Student: Which surface of the target, a BrnT family toxin from Alphaproteobacteria, does this antibody Fv cover?

The target is: MEFEWDEAKDRANRAKHGIGFEEAARVFLAAHVTVAARPGPDGEARWKVLGPLKRGMIAAVIHTDRQGRIRIISARPAKRRERRIYYGTDSPGQT

The starting design is: VH: QVQLVQSGAEVKKPGASVKVSCKASGYTFTNDDLNWMRQAPGQGLEWMGWINTNAGLTKYADKFQGRVTFTLDTSISTAYMELSRLRSDDTAVYYCARSDDDLLALDYWGQGTLVTVSS VL: DVVMTQSPLSLPVTLGQPASISCRSSQSLLFVGRYDLLHWYLQKPGQSPQLLIYKASNRFSGVPDRFSGSGSGTDFTLKISRVEAEDVGVYYCMQFRMPPFTFGQGTKLEIK

Backbone model:
């Protein structure tokens, strides 16, 4: 999988949330949950990836798919409801 | 110092199951994913999958899907790999290894567990 | 799946001489235009694999500086400037760029 993003949006996301998009892309290399997000402008499909980023923090990474490339739109700490989605299914690793 | 200690060698018959443990120490267990690999005698390394130690989410390589299950007991910092319906070609040394979220690499490995499947 | 191809598969070397191992991936391992998720491991006889080089060129803690890694994209090289007896074993390249994570076939280094 290949990644892309707008560098200005990356800088804004760092300023607002303390998360760079290079860091956010790492979520895709870890175990994660993907759900549909609200479509973007002109009905473009968007996805939300929920997964670990830093020592116990769960991130929500918003992206779209462009011909096999993942375009990162935003990245932030997961909200309470999103953490419930990430944790709230039966864990297949429980004993 | 980071250490992964695995359970001892096992001998199994075809059709049985095996469960290998991997006990972690020297770091916060829920911070890094654990990966499972195997190595048949005289052969190379094969990735079997991973488990997210924070939430228990798993990803299995397609080859093992339906036969392998990864589980955790976080109270004792231990991960488990169970492989069912064993065949003779499952004879291998099984390894757990930590994937560090900064290096994005398997930086520390368990000592390995030999599983022998013979009739 | 990303296929990792090592060359040579057998590498006899005279003590004190240099050694070089090639690894080629079927797809680019470059991550976000910044670094390659290609790692090198040594498995000494009777031991588990140990990390030598991560992200193509970075030596892991405790690895002697006679080991170096280079390359980018799909072509990577591990070099040992002067082989020592303790360097005997099987060397693996590994990609961590996309699941399933895959290893090269291994290169067995022996002292001749």
């Amino acid at each position: 999988m290949e990644f892309e993003w707008d560098e200005a949006k990356d800088r804004a996301n760092r300023a607002k949330h303390g998360i760079g998009f290079e860091e956010a892309a790492r979520v895709f290399l870890a175990a994660h949950v993907t759900v549909a997000a609200r479509p973007g402008p002109d009905g473009e499909a968007r996805w939300k990836v929920l997964g670990p980023l830093k020592r116990g923090m769960i991130a929500a990474v918003i992206h779209t798919d462009r011909q096999g490339r993942i375009r990162i739109i935003s990245a932030r700490p997961a909200k309470r409801r999103e953490r419930r989605i990430y944790y709230g299914t039966d864990s297949p690793g429980q004993t | 110092q980071v250490q992964l200690v695995q359970s001892g060698a096992e001998v199994k018959k075809p059709g049985a199951s095996v469960k290998v443990s991997c006990k972690a120490s020297g770091y916060t267990f829920t911070n890094d994913d654990l990966n499972w690999m195997r190595q048949a005698p005289g052969q190379g390394l094969e990735w079997m999958g991973w488990i997210n130690t924070n939430a228990g989410l798993t990803k299995y390589a397609d080859k093992f899907q339906g036969r392998v299950t990864f589980t955790l007991d976080t109270s004792i910092s231990t991960a488990y790999m169970e492989l069912s319906r064993l065949r003779s070609d499952d004879t291998a040394v099984y390894y757990c290894a930590r994937s560090d979220d900064d290096l994005l690499a398997l930086d520390y490995w368990g000592q390995g567990t030999l599983v022998t499947v013979s009739s | 799946d990303v296929v990792m191809t090592q060359s040579p598969l057998s590498l006899p070397v005279t003590l004190g001489q240099p050694a070089s191992i090639s690894c080629r991936s079927s797809q680019s391992l470059l991550f976000v235009g910044r670094y390659d998720l290609l790692h090198w491991y040594l498995q000494k006889p009777g031991q588990s694999p140990q990390l030598l080089i991560y992200k193509a060129s970075n030596r892991f803690s405790g690895v002697p500086d006679r080991f170096s890694g280079s390359g980018s994209g799909t072509d990577f090289t591990l070099k040992i400037s002067r082989v020592e007896a303790e360097d005997v074993g099987v060397y693996y390249c590994m990609q961590f760029r996309m699941p399933p994570f895959t290893f090269g076939q291994g290169t067995k280094l022996e002292i001749k």

Tutor: The light chain covers the target's N-terminus and the helix from E22 to L29. The heavy chain shares that helix and reaches A30 through V33, R55, Y86 and Y87. All structures and binding outcomes here are computed, not measured. Binder residues are marked heavy or light and numbered sequentially along each chain. Each step edits the incumbent, the best design so far.

Student: Heavy N54 hydrogen-bonds to target Y87 and rests against it. Is predicted binding preserved with heavy N54L?

Tutor: Yes, essentially preserved, and the start remains the incumbent. Leucine meets target G56 and I58 instead, perhaps an even trade.

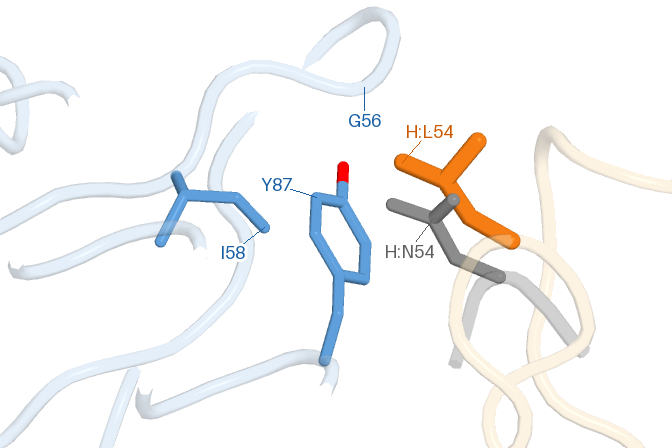
Heavy N54L near target G56, I58 and Y87, with the old side chain gray, the new one orange and target residues blue. Only one of the repeated predictions is pictured each time, with dashes for its possible hydrogen bonds; some don't hold up in repeat predictions, and the text doesn't count them.

Student: Light R34 lies against target E22. Where does light R34K land relative to the incumbent?

Tutor: On par in the prediction, so it isn't kept. Lysine forms a salt bridge with E22, but exchanging one positive side chain for another apparently matters little.

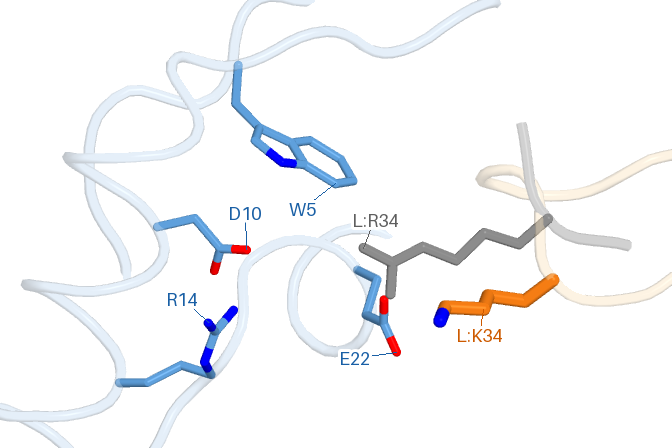
Light R34K with target W5, D10, R14 and E22.

Student: Back at the contact with target Y87, is heavy N54F likely to make the binder stickier?

Tutor: No, it is predicted to be less sticky. The phenylalanine cannot be placed reliably, so the cause is uncertain. A rigid ring may be harder to accommodate than asparagine or leucine.

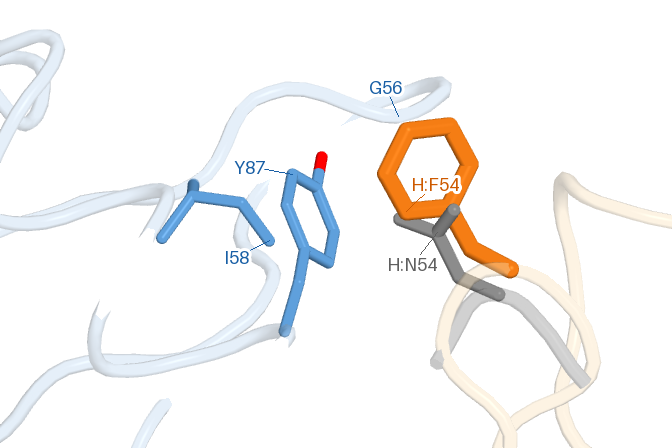
Heavy N54F with target G56, I58 and Y87.

Student: Heavy G56 has no consistent contact with the target. Can heavy G56T be regarded as beneficial?

Tutor: No, it is computed to be inconsequential, and glycine stays. Threonine finds no lasting partner either. Heavy D102 gains packing and a salt bridge with target K54, without evident benefit.

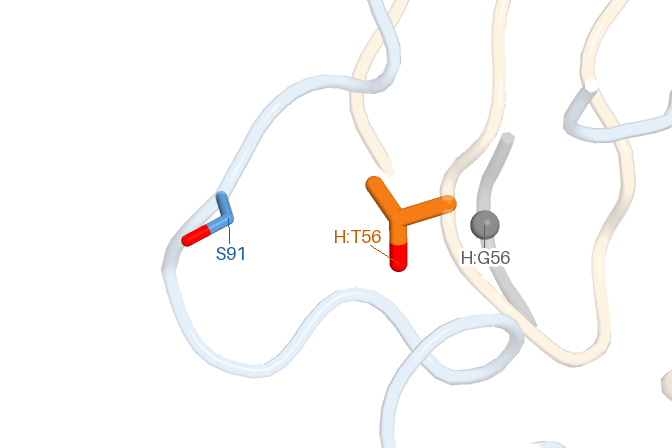
Heavy G56T with target S91.

Student: Heavy D101, in CDR-H3, only grazes target R26, L53, K54 and R55. Is predicted binding preserved with heavy D101L?

Tutor: Preserved and improved, making this the incumbent. Leucine settles against target P52, K54 and R55. Lysine and arginine have long hydrocarbon stems, which may explain why a nonpolar residue suits this positive patch. Elsewhere, heavy L104 reaches target L29 and light R34 forms a salt bridge with target E22. Light Y35 loses its hydrogen bonds to target E22 and R26, while light K55 no longer sits near the like-charged R26.

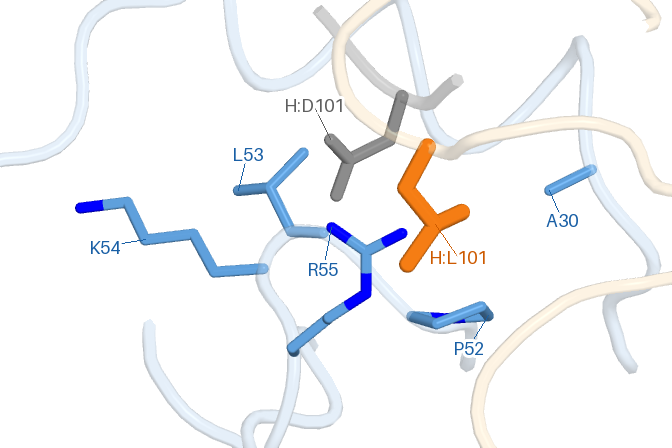
Heavy D101L with target A30, P52, L53, K54 and R55.

Student: Light Y35 now just brushes target R26, as light L37 does target L29. Where does light Y35R together with light L37F land?

Tutor: Below the incumbent in predicted binding, so both are dropped. Phenylalanine packs against L29, arginine has no stable partner, and heavy D102 loses its salt bridge to R26. Added positive charge near R26 or added bulk could be responsible, but this step cannot separate them.

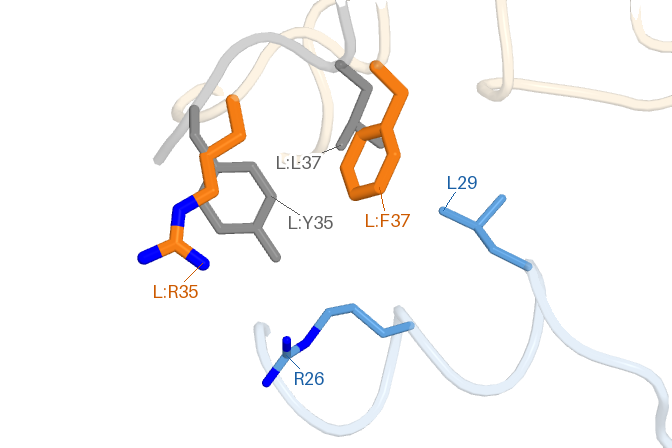
Light Y35R and L37F with target R26 and L29.

Student: Heavy W50 currently covers target A30 and A31. Is heavy W50L likely to make the binder stickier?

Tutor: No, predicted binding is unchanged, and the edit is set aside. Leucine touches only A31. Light Y35 regains its hydrogen bonds, while the losses include a salt bridge from heavy D32 to target R55. The large ring seems dispensable.

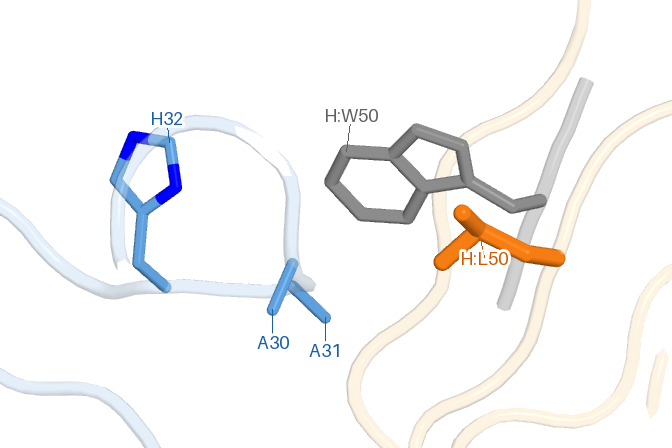
Heavy W50L with target A30, A31 and H32.

Student: Heavy L57, in CDR-H2, sits against target A31, H32, V33 and Y86. Can heavy L57V be regarded as beneficial?

Tutor: Yes, it is predicted to be beneficial and is carried forward. Valine keeps the same partners, heavy D33 now rests on target A31, and heavy R98 is no longer close to the like-charged target R55. The shorter side chain may let the surrounding surfaces fit together better.

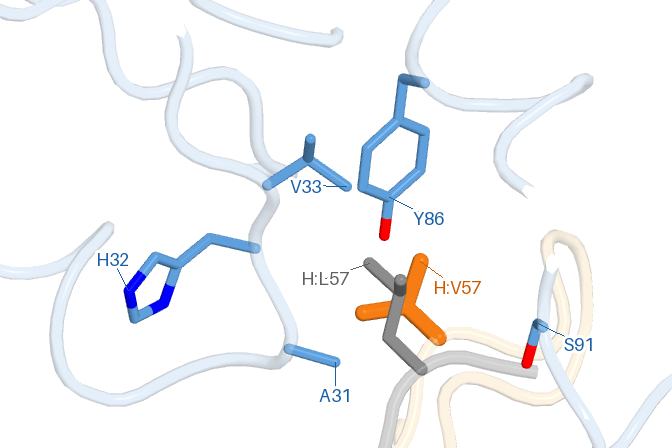
Heavy L57V with target A31, H32, V33 and Y86.

Student: Light R97, in CDR-L3, hydrogen-bonds to the backbone of target M1 and forms a salt bridge with target E2. Is predicted binding preserved with light R97L?

Tutor: No, it's reduced, so arginine stays. Leucine touches M1, but its side chain offers neither a charge nor a hydrogen-bond donor, which probably explains the loss.

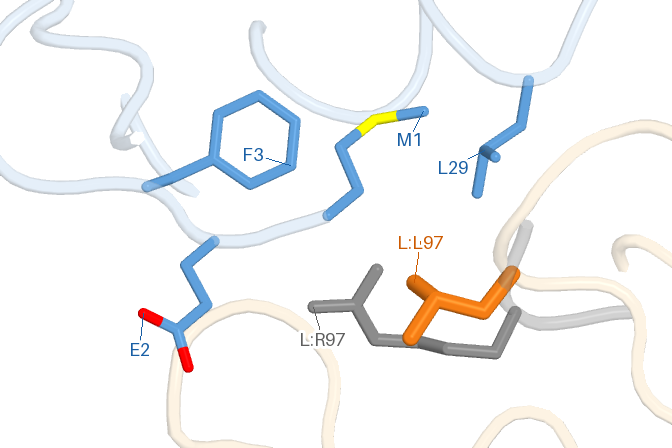
Light R97L with target M1, E2, F3 and L29.

Student: Heavy V57 contacts target A31, H32, V33 and Y86. Where does heavy V57W land relative to the incumbent?

Tutor: Far below it, by prediction. Tryptophan hydrogen-bonds to the backbone of Y86 but gives up H32. Heavy D33 loses its hydrogen bond and packing with A31, and heavy L101 loses target P52. The bulky ring plausibly pushes its neighbours off the target, costing more than a new bond repays.

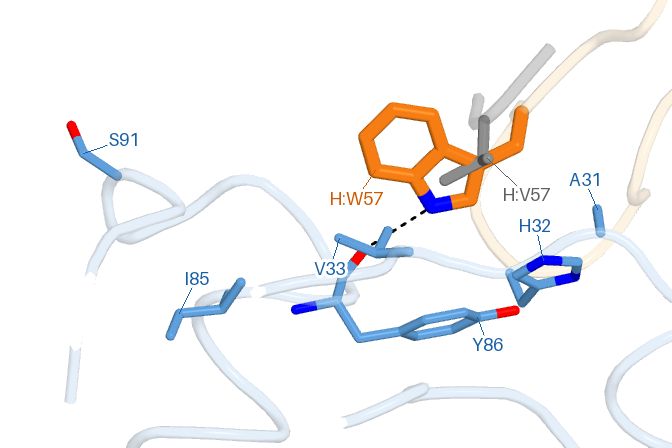
Heavy V57W with target A31, H32, V33, I85 and Y86.

Student: In the incumbent, heavy W50 spans target L29, A30 and A31. Is heavy W50F likely to make the binder stickier?

Tutor: No, binding is expected to be unchanged, and the incumbent stands. Phenylalanine covers the same stretch, so a smaller ring appears sufficient, although heavy D33 stops packing against A31 and heavy L104 against L29.

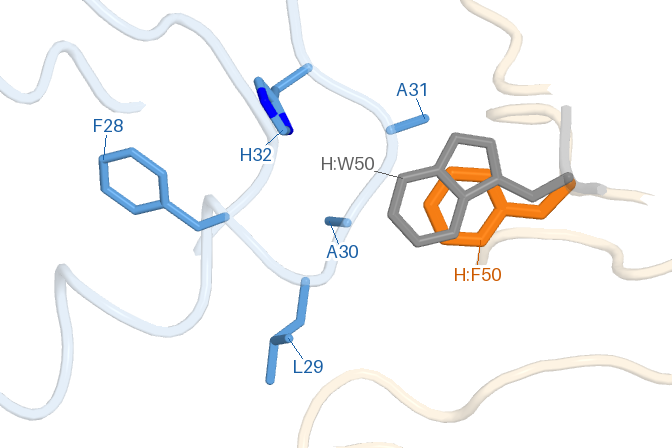
Heavy W50F with target F28 through H32.

Student: Light R34 now has both packing and a salt bridge with target E22. Can light R34N be regarded as beneficial?

Tutor: No, its modelled effect is inconsequential, so it isn't adopted. Asparagine makes no persistent target contact, which suggests the salt bridge contributes little.

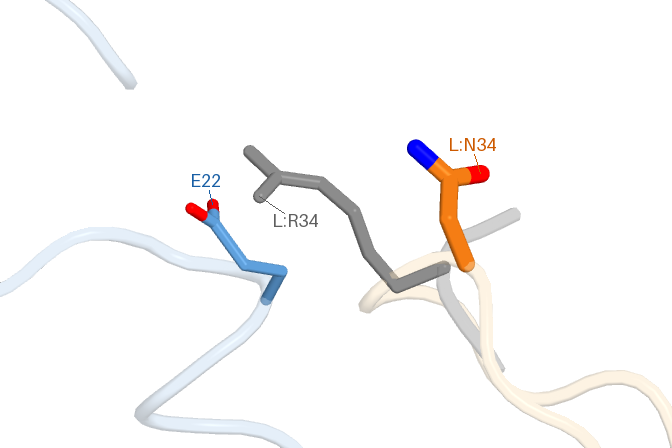
Light R34N with target E22.

Student: Light F96 makes only glancing contact with target L29. Is predicted binding preserved with light F96Y?

Tutor: Preserved and improved, and tyrosine joins the incumbent. It adds a hydroxyl but still only skims L29, and heavy D102 loses its salt bridge with target R26. The contacts don't explain this gain.

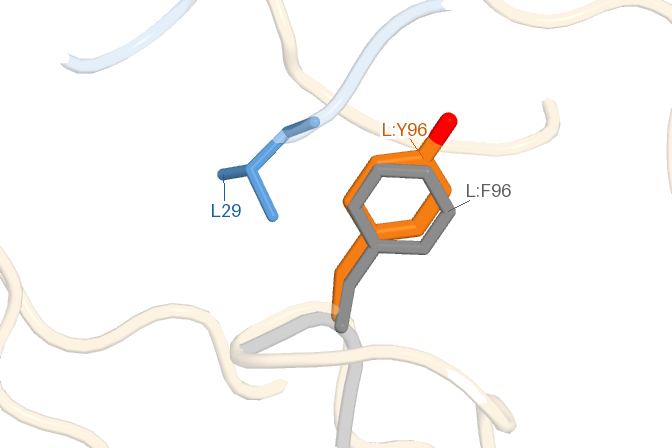
Light F96Y with target L29.

Student: Heavy N52 hydrogen-bonds to target Y86 and leans on it. Where does heavy N52I land?

Tutor: Far below the incumbent in predicted binding. Isoleucine touches target A31 instead, and a hydrogen bond regained between light Y35 and target E22 doesn't compensate. The small polar amide probably supplies a bond and a fit at Y86 that a branched hydrocarbon cannot.

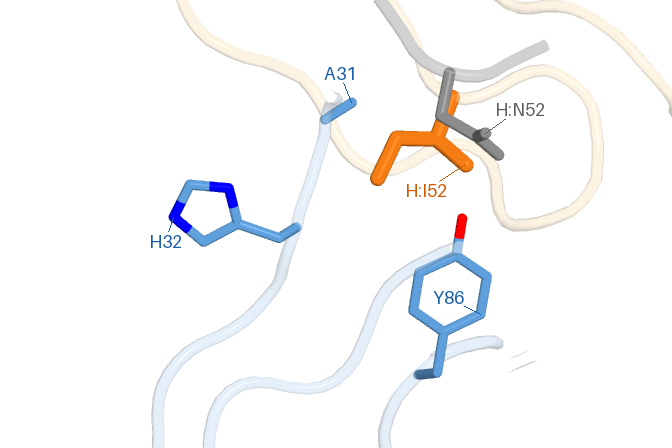
Heavy N52I with target A31, H32 and Y86.

Student: Light R34E reverses the charge that pairs with target E22. Is it likely to make the binder stickier?

Tutor: No, computed binding is about the same, and arginine stays. Glutamate lies against E22 despite their like charges. Water may screen charges here, which would also fit the results for lysine and asparagine.

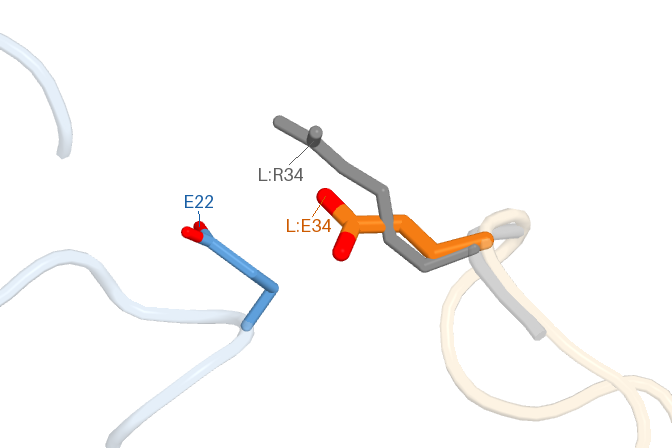
Light R34E with target E22.

Student: Heavy W50 rests on target L29, A30 and A31, and light M98 on target M1. Can heavy W50L together with light M98Q be regarded as beneficial?

Tutor: Yes, the pair is predicted to be beneficial, and both are kept. Leucine retains only A31, while glutamine stays against M1 and adds a hydrogen bond to its backbone. Heavy N54 gains a hydrogen bond to target Y87, heavy L101 meets target R55, and light Y96 settles onto L29, though heavy D33 loses its packing with A31. Heavy W50L alone is neutral in an earlier incumbent, which hints at a role for glutamine, but no step tests light M98Q by itself, so the credit belongs to the pair.

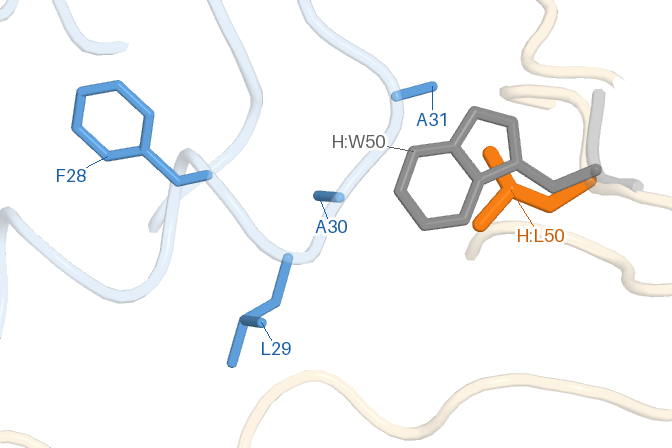
Heavy W50L with target F28, L29, A30 and A31.

Student: Which design is best overall?

Tutor: The one carrying heavy W50L, L57V and D101L with light F96Y and M98Q. It is predicted to bind far better than the start, and its interface is modelled with confidence.

Its sequence is: VH: QVQLVQSGAEVKKPGASVKVSCKASGYTFTNDDLNWMRQAPGQGLEWMGLINTNAGVTKYADKFQGRVTFTLDTSISTAYMELSRLRSDDTAVYYCARSDLDLLALDYWGQGTLVTVSS VL: DVVMTQSPLSLPVTLGQPASISCRSSQSLLFVGRYDLLHWYLQKPGQSPQLLIYKASNRFSGVPDRFSGSGSGTDFTLKISRVEAEDVGVYYCMQYRQPPFTFGQGTKLEIK

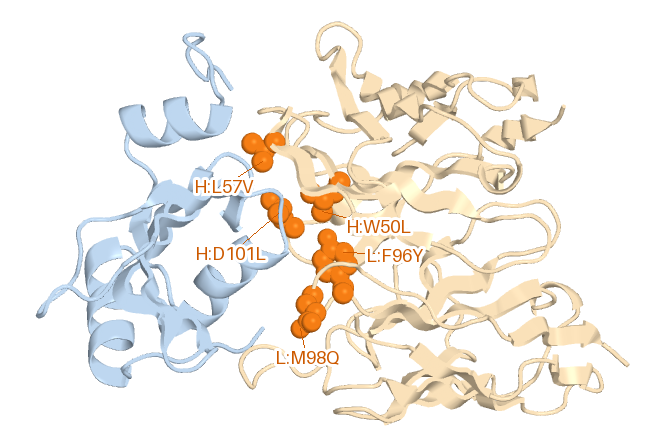
The whole final complex, with the target pale blue, the binder pale orange and side chains that differ from the start as orange spheres.

Student: What does this target want from a binder?

Tutor: The predictions favor well-fitted nonpolar side chains alongside specific polar contacts. That means leucine at heavy 101 against target K54 and R55, and compact valine at heavy 57 against target A31 through V33 and Y86. They favor keeping heavy N52 for its hydrogen bond to target Y86, and light R97 for target M1 and E2. Tyrosine is preferred at light 96, as is glutamine at light 98 combined with leucine at heavy 50.

In the final model, heavy D32, D100 and D102 form salt bridges with target R55, while light F31, light V32 and heavy L104 cover the target's helix and nearby F3 and W5, though no step tests those positions.

Light 34 tolerates either charge, and heavy 50 accepts smaller hydrophobic residues. The predictions argue against bulky rings at heavy 57 and, with less structural support, heavy 54, against nonpolar replacements at heavy 52 or light 97, and against combining light Y35R with light L37F.